# Reading the interface of a minibinder against gluconokinase

A phenylalanine in a loop of gluconokinase is the landmark of this site, offering an aromatic surface among many charged side chains. The binder is a 72-residue miniprotein that meets the enzyme with two helices. All the structures and binding outcomes here are computed, and none has been measured.

Target sequence: MIVVLMGVSGSGKSTIGKILAEQLEWTFVEADDYHPPANVEKMRRGQPLTDEDRRPWLRELRDRIDAACARGENVVLACSALKHAYQDYLERNEPECVQYVYLHGSEELIRQRLAARKGHFMNPTLLHSQFEALEPPADAIRVDIAPAPEVIAAEVKKKLGL

Starting binder: SELEELRKKYKKKSKEMSQELFDSFEKFKKENADDDGDGEEEEEEDEKLFLEMMFDLSTAMDIFYERELRRR

This is the structural model for those sequences.
Amino acid sequence: MIVVLMGVSGSGKSTIGKILAEQLEWTFVEADDYHPPANVEKMRRGQPLTDEDRRPWLRELRDRIDAACARGENVVLACSALKHAYQDYLERNEPECVQYVYLHGSEELIRQRLAARKGHFMNPTLLHSQFEALEPPADAIRVDIAPAPEVIAAEVKKKLGL
Amino acid sequence: SELEELRKKYKKKSKEMSQELFDSFEKFKKENADDDGDGEEEEEEDEKLFLEMMFDLSTAMDIFYERELRRR
């Protein structure tokens, strides 16, 4: 089973994903670790990625998902997955193996949490753009992020029947 | 053509917003450069957040372009 934690930057995908994976004794996977080094360097220089840049990243992620599903490995995957086309591509071969969990919070709550992390290089316009762009799947399980991370992880387990 | 102008518009917008995020992060790093021994772990977390935002920003601009393209 692949549980994909999705949401905007600062919604807690990695923090909650690590807690959840530790509690379930599942593998934790960070989607951004699958970028080719060239993509990472391009972004470090302040350059935006293109569709061509993203294709190898998406392919590597789907290969990881397909392999885990084929061998019965259970995974918590942290991935923003803003776009429906990415969601469809990632689950195409194993749609019953992949479950999306949308970590939902207000823009103001997330802005406050980012400021507390000393991430004040964040422009409010940038966060707003993510909220406007976000395309959560209609069948995603929604979990409110207002509580503490351990409470959020427990709610995710409950809604997944784990 | 109108389609070429639309593509140029969002490509320019993506580049401008990416540059703004980069400039803000460079300023943030410069202002916090005097923090010392424990800073390595915070620097990794800050860079990880910056890279996540860079990726999501470019994706957001592509989504906005595709939505406007469909309206036409």

That phenylalanine is the target's Phe121. Each design makes two substitutions in the current lead, which is initially the starting binder, so credit or blame can rarely be assigned to just one.

## The middle of the second helix

The first design, Phe55Asp with Arg67Pro, scores below the current lead. Binder Phe55 lies among the target's His35, Met43, Leu49, Arg54 and Trp57. Aspartate hydrogen-bonds to His35 but leaves much of this pocket and brings its negative charge near target Asp32. Proline, a poor helix former, gives up the arginine's salt bridge to target Glu135 and its hydrogen bonds to the target backbone. Either change could be costly.

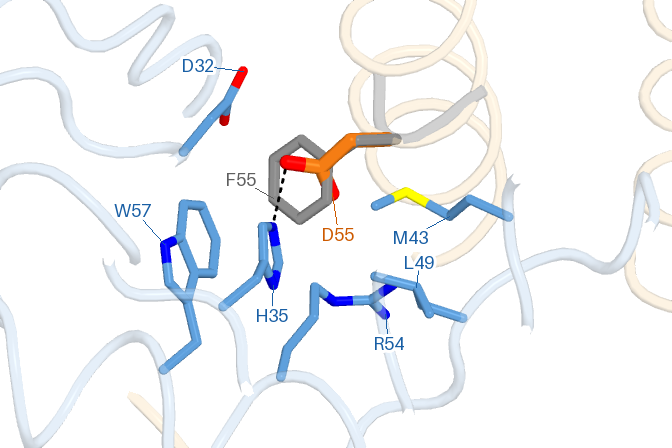
Phe55Asp near target Asp32, His35, Met43 and Trp57, with the old side chain gray, the new one orange and target residues blue. Dashes in these pictures mark polar contacts in a single prediction; some don't hold up in repeat predictions, and the text doesn't count them.

Met54Tyr with Ala60Asn scores far below the lead. The tyrosine keeps the methionine's contacts with target Met43, Gly46 and Gln47 and adds backbone hydrogen bonds, while the asparagine settles against target Ala133. However, binder Phe22 and Leu51 both lose target Arg44. A rigid ring may fit this loop less easily than a flexible methionine.

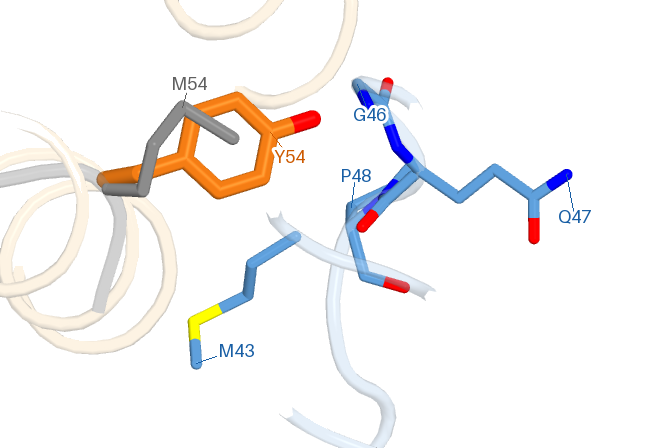
Met54Tyr beside target Met43, Gly46, Gln47 and Pro48.

Lys15Glu with Ser58Asp scores level with the lead. Binder Asp58 turns a hydrogen bond with target Arg54 into a salt bridge, and Glu15 moves against target Pro48. Binder Phe55 loses target Arg54 and Trp57, so gains and losses may cancel.

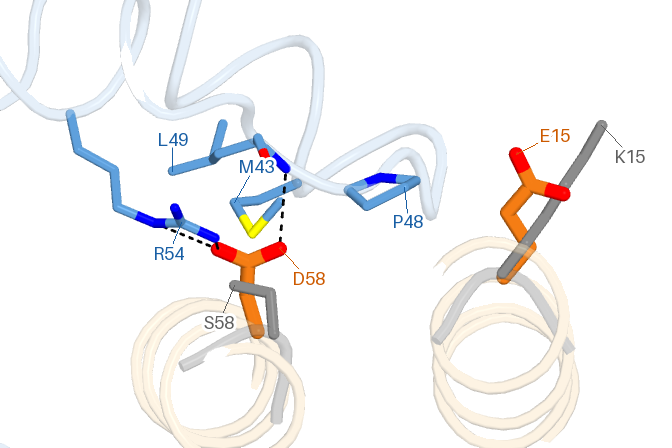
Ser58Asp and Lys15Glu with target Met43, Pro48, Leu49 and Arg54.

## The first helix and the far end of the second

By the model, Lys15Val with Phe28Tyr is about as likely to bind as the lead. The valine rests on target Pro48. The tyrosine keeps a ring against target Phe121 and adds a hydrogen bond to the backbone of Lys118, with no evident benefit.

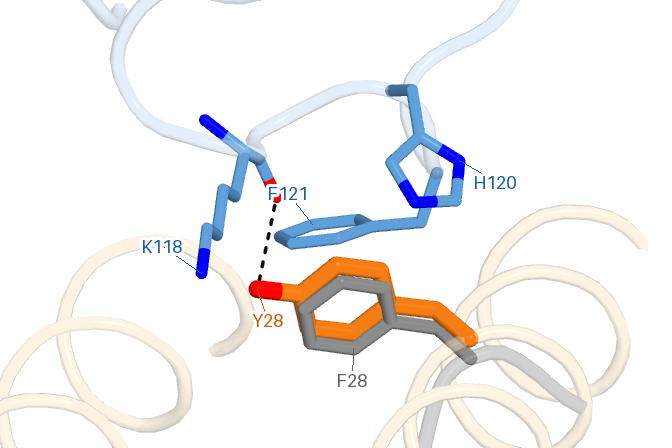
Phe28Tyr beside target Lys118, His120 and Phe121.

Met17Trp with Phe25Leu scores below the lead. Tryptophan extends the methionine's contact with target Leu126 to Thr125 and Ser129, and leucine still reaches target Phe121. Yet binder Leu21, Ser24 and Met53 all lose Phe121, suggesting that the hydrophobic cluster around it has loosened.

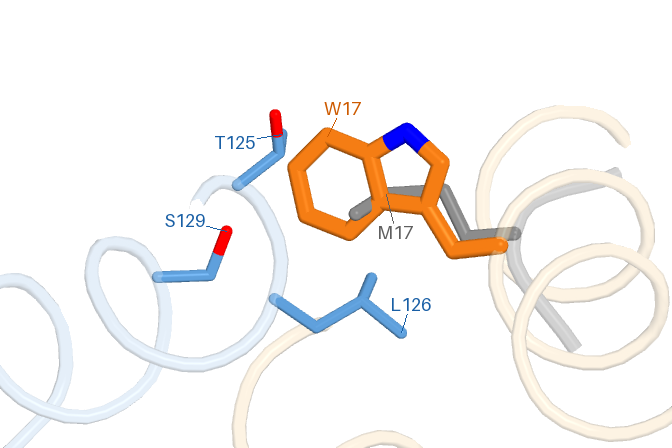
Met17Trp against target Thr125, Leu126 and Ser129.

Phe22His with Ile63Phe is less likely to bind, by the model. Histidine stays beside target Arg45 and Gly46 and hydrogen-bonds to the backbone of Arg44. Binder Ile63 nestles among target Leu82, Lys83 and Ala133, whereas phenylalanine leaves the first two and turns toward Glu135. The ring may be too large for that niche.

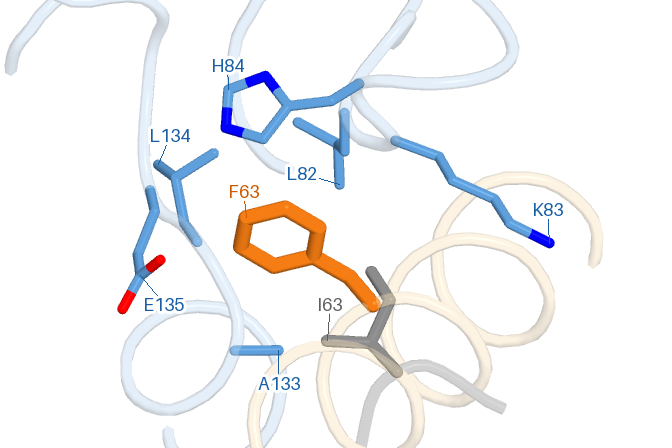
Ile63Phe among target Leu82, Lys83, Ala133 and Glu135.

Leu21Val with Ile63Trp falls far below the lead. The shorter valine keeps target Leu126 but no longer reaches Phe121. Tryptophan, like phenylalanine, abandons target Leu82 and Lys83, and its hydrogen bond to Glu135 apparently cannot make up for the pair's lost packing.

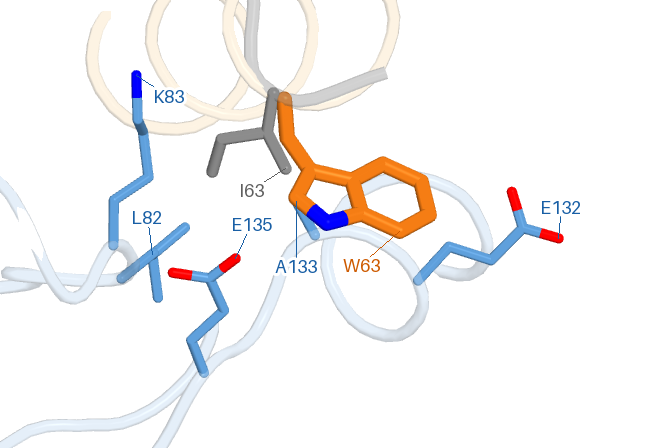
Ile63Trp with target Leu82, Lys83, Glu132, Ala133 and Glu135.

## Between the target's loops

Ser18Arg with Met53Ile leaves the score essentially unchanged. The arginine keeps the serine's contact with target Pro48 and stretches along Gly46 and Gln47. The isoleucine loses target Ser9 but holds Phe121 and Met122, which may be the more important part of the methionine's job.

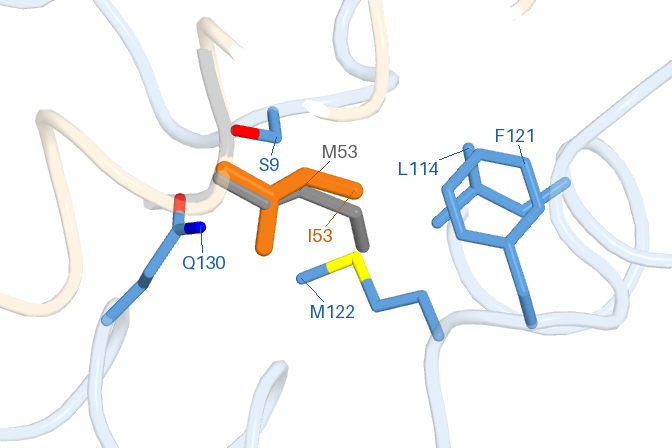
Met53Ile near target Ser9, Phe121 and Met122.

Phe28Ile with Met54Trp is much less likely to bind, according to the model. Isoleucine still touches target Phe121, and tryptophan has the same partners as the methionine. Nearby, though, binder Phe22 loses target Arg45 and Gly46, and binder Leu51 loses target Met43. As with tyrosine, a large ring at position 54 seems to disturb its neighbours, although the aromatic ring lost at 28 may also matter.

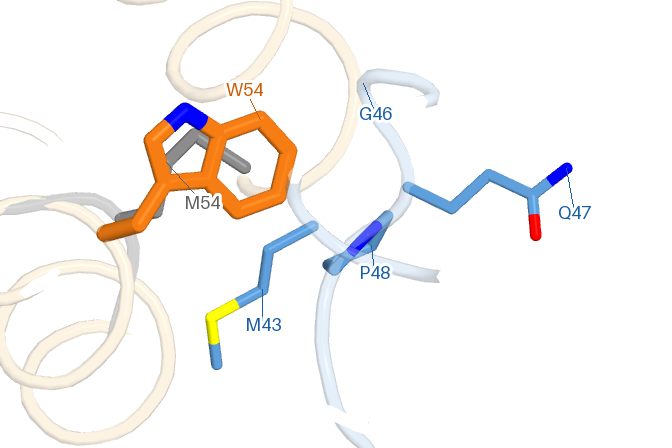
Met54Trp beside target Met43, Gly46, Gln47 and Pro48.

Phe50Tyr with Phe64Thr scores above the current lead and replaces it, so both substitutions carry forward. The tyrosine keeps its ring on target Phe121 while its hydroxyl hydrogen-bonds to the backbone of target Met43, plausibly tying the two sides of the site together. Threonine gives up the phenylalanine's contacts with target Ser129 and Glu132 and only grazes Ala133. The contacts do not show whether shedding that bulk helps.

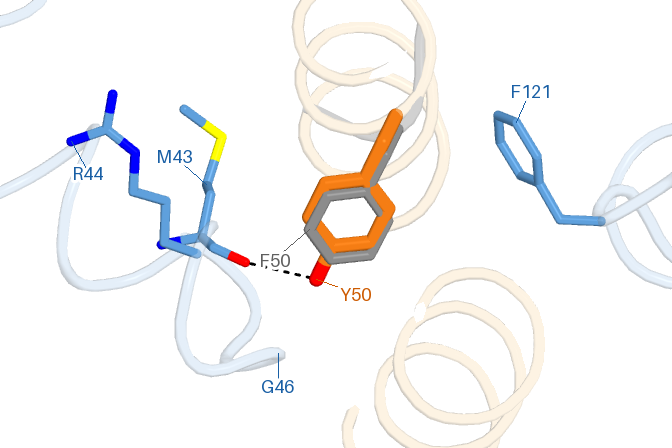
Phe50Tyr with target Met43, Arg44, Gly46 and Phe121.

Phe28Tyr with Leu49Phe scores about the same as this new lead. Tyrosine keeps the phenylalanine's contacts with target Lys118, Gly119 and Phe121. Binder Phe49 retains the leucine's hold on target Leu114 and Phe121 and adds Gly10, so there seems to be room for a ring.

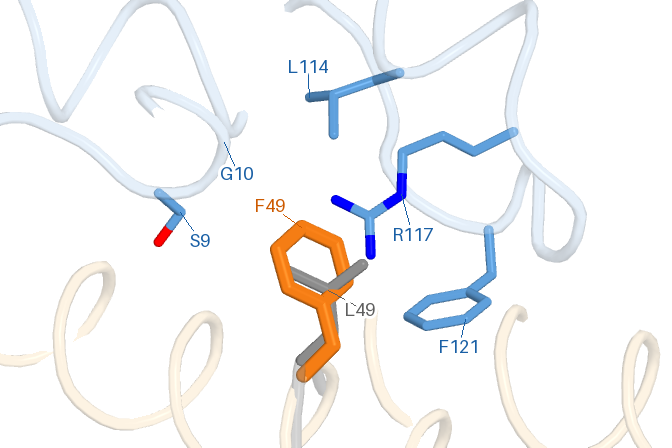
Leu49Phe near target Gly10, Leu114 and Phe121.

Leu49Tyr with Ile63Asn scores far below the lead. The tyrosine swaps target Leu114 for Arg117 and a hydrogen bond to His120, while binder Glu52 loses its salt bridge to target Lys13. Asparagine bonds to the backbone of target Ala81 but loses Leu82. The two aromatic replacements at position 63 also lose Leu82, hinting that isoleucine's shape and hydrophobicity both matter.

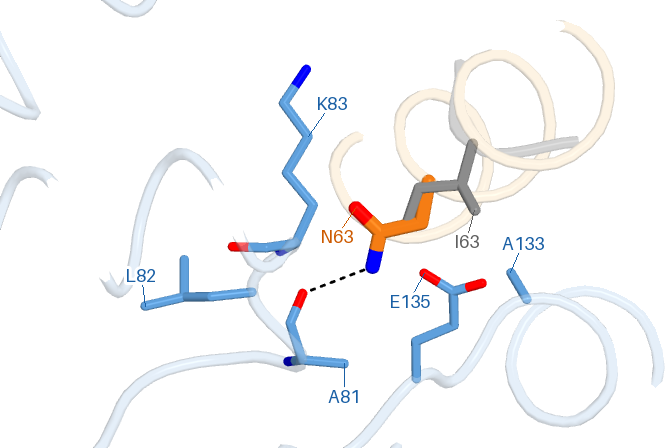
Ile63Asn among target Ala81, Leu82, Lys83 and Ala133.

## The polar centre and its rim

Phe55Arg with Asp56Tyr is less likely to bind, by the model. Arginine forms a salt bridge with target Asp32 but leaves the target's Leu49 and Trp57. Tyrosine trades the aspartate's hydrogen bonds to target Ser9 and Ser80 for bonds to Lys13 and the Gly7 backbone. The new contacts may not repay burying a charge at 55 or crowding a small polar pocket at 56.

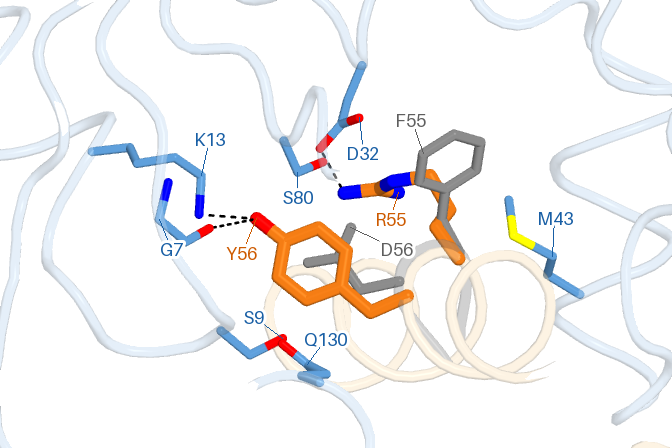
Asp56Tyr and Phe55Arg with target Gly7, Ser9, Lys13, Asp32 and Ser80.

Glu47Phe with Phe55Asn scores above the lead and takes over, with both substitutions retained. Binder Phe47 exchanges a salt bridge with target Arg44 for nonpolar contact with that arginine and Val40. Binder Asn55 touches less than the phenylalanine, but it is neutral and stays against the target's Leu49 and Trp57, unlike aspartate or arginine. Binder Lys48 also gains a salt bridge to target Asp33. Position 55 evidently does not need a ring in this combination, though the gain could come from position 47.

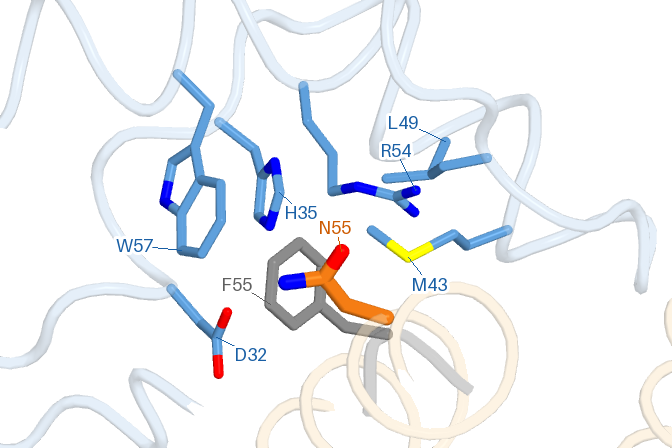
Phe55Asn with target Asp32, His35, Met43, Leu49, Arg54 and Trp57.

Phe22His with Glu52Ser ties with the new lead. Histidine again bonds to the backbone of target Arg44, and its tolerance here points toward Ile63Phe as the cause of the earlier drop. Serine loses the salt bridge to target Lys13, but replaces a like-charge approach to target Asp32 with a hydrogen bond, possibly an even trade.

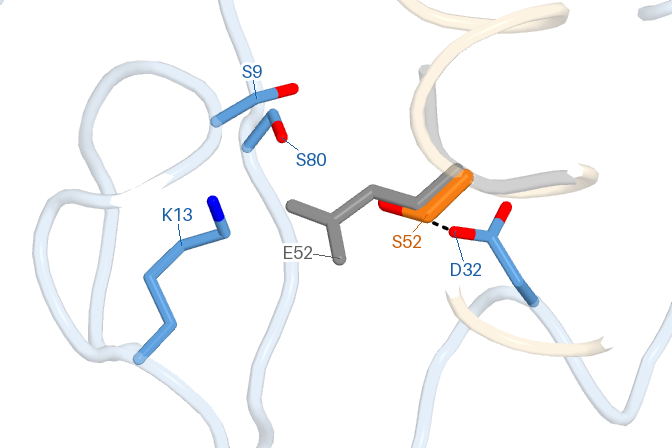
Glu52Ser near target Ser9, Lys13, Asp32 and Ser80.

Ser18Ala with Asp56Asn makes no clear difference to the score. Alanine sits against target Pro48 as serine does. Asparagine preserves the hydrogen bonds to target Ser9 and Ser80 and adds one to Gln130, suggesting that size and hydrogen bonding count for more here than charge.

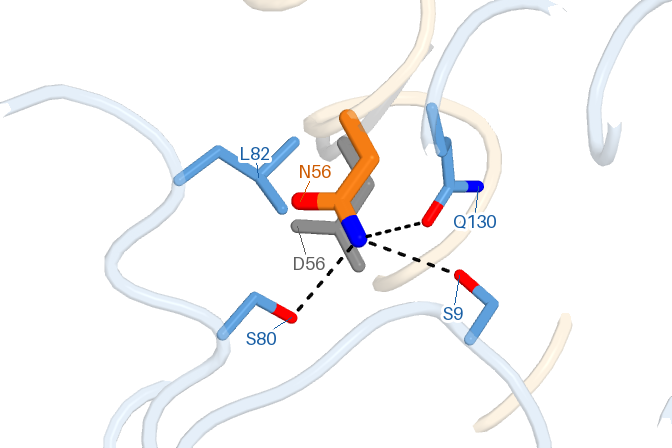
Asp56Asn among target Ser9, Ser80, Leu82 and Gln130.

## The Phe121 loop and its surroundings

Phe25Ile with Tyr50Asn is far less likely to bind than the lead, by the model. Isoleucine only brushes target Phe121. Asparagine loses both that ring and the hydrogen bond to the target's Met43 backbone, and binder Leu49 comes away from Phe121 too. Removing both aromatic side chains probably breaks up the cluster.

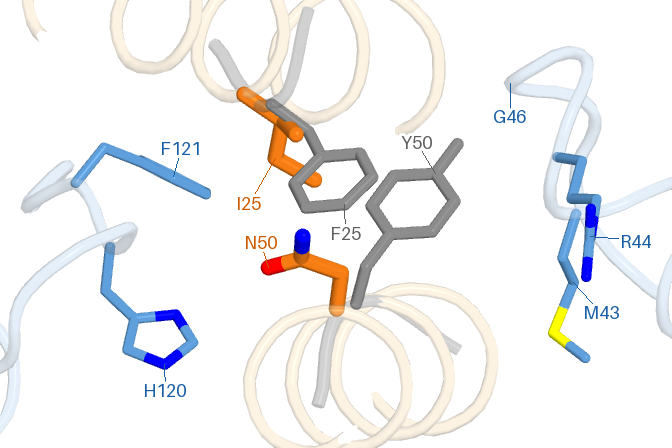
Tyr50Asn and Phe25Ile with target Met43, His120 and Phe121.

Leu51Lys with Asp56Asn scores on a par with the lead. Lysine's long hydrocarbon stem can stand in for leucine against target Met43, although contact with Val40 goes, as does the salt bridge from binder Lys48 to target Asp33. Asparagine again keeps the bonds to target Ser9 and Ser80.

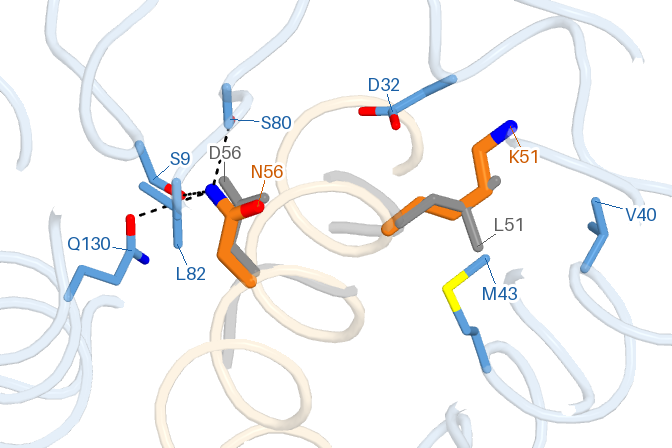
Asp56Asn and Leu51Lys with target Ser9, Val40, Met43, Ser80 and Gln130.

Met17Val with Asp46Leu also scores about even with the lead. Valine lets go of target Thr125 but keeps Leu126, which appears sufficient. Binder position 46 hardly reaches target Phe121 with either side chain, so making it hydrophobic adds little contact.

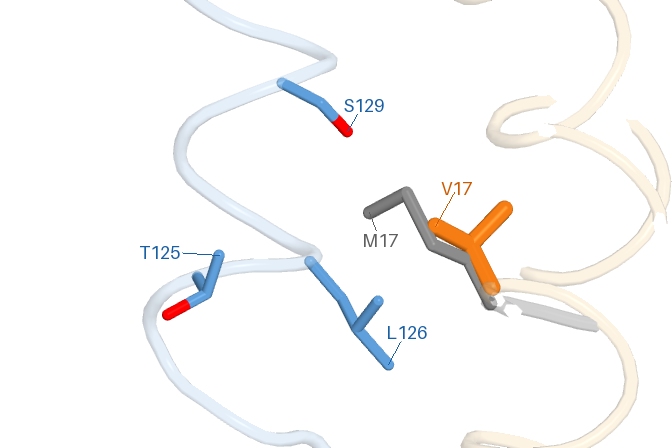
Met17Val beside target Thr125, Leu126 and Ser129.

## The whole interface

The best design carries Glu47Phe, Phe50Tyr, Phe55Asn and Phe64Thr. It scores far above the starting binder, and its interface is predicted with confidence.

Final binder: SELEELRKKYKKKSKEMSQELFDSFEKFKKENADDDGDGEEEEEEDFKLYLEMMNDLSTAMDITYERELRRR

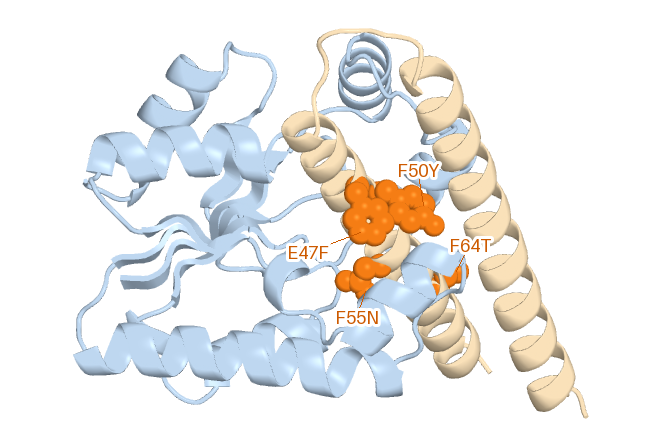
The final complex, with the target pale blue, the binder pale orange and side chains that differ from the start as orange spheres.

The predictions favor a close hydrophobic cluster around target Phe121, built from binder Leu21, Phe25, Phe28, Leu49, Tyr50 and Met53. Keep the rings at 25 and 50, where tyrosine can also bond to the target's Met43 backbone. Opposite the target's stretch from Val40 to Gln47, they favor phenylalanine at binder position 47 and flexible methionine at 54.

In the centre, the favored binder residues are a neutral asparagine at 55 and aspartate or asparagine at 56, bonded to target Ser9 and Ser80. Farther along, Ile63 fits against target Leu82, position 64 can be small, and Arg67 pairs with target Glu135. Binder positions 15, 18 and 22 appear more forgiving.

Remembering that every substitution is judged as part of a pair, the predictions argue against large rings at binder positions 54, 56 and 63, a charge at 55, asparagine at 63, proline at 67, and anything that pulls the cluster away from target Phe121.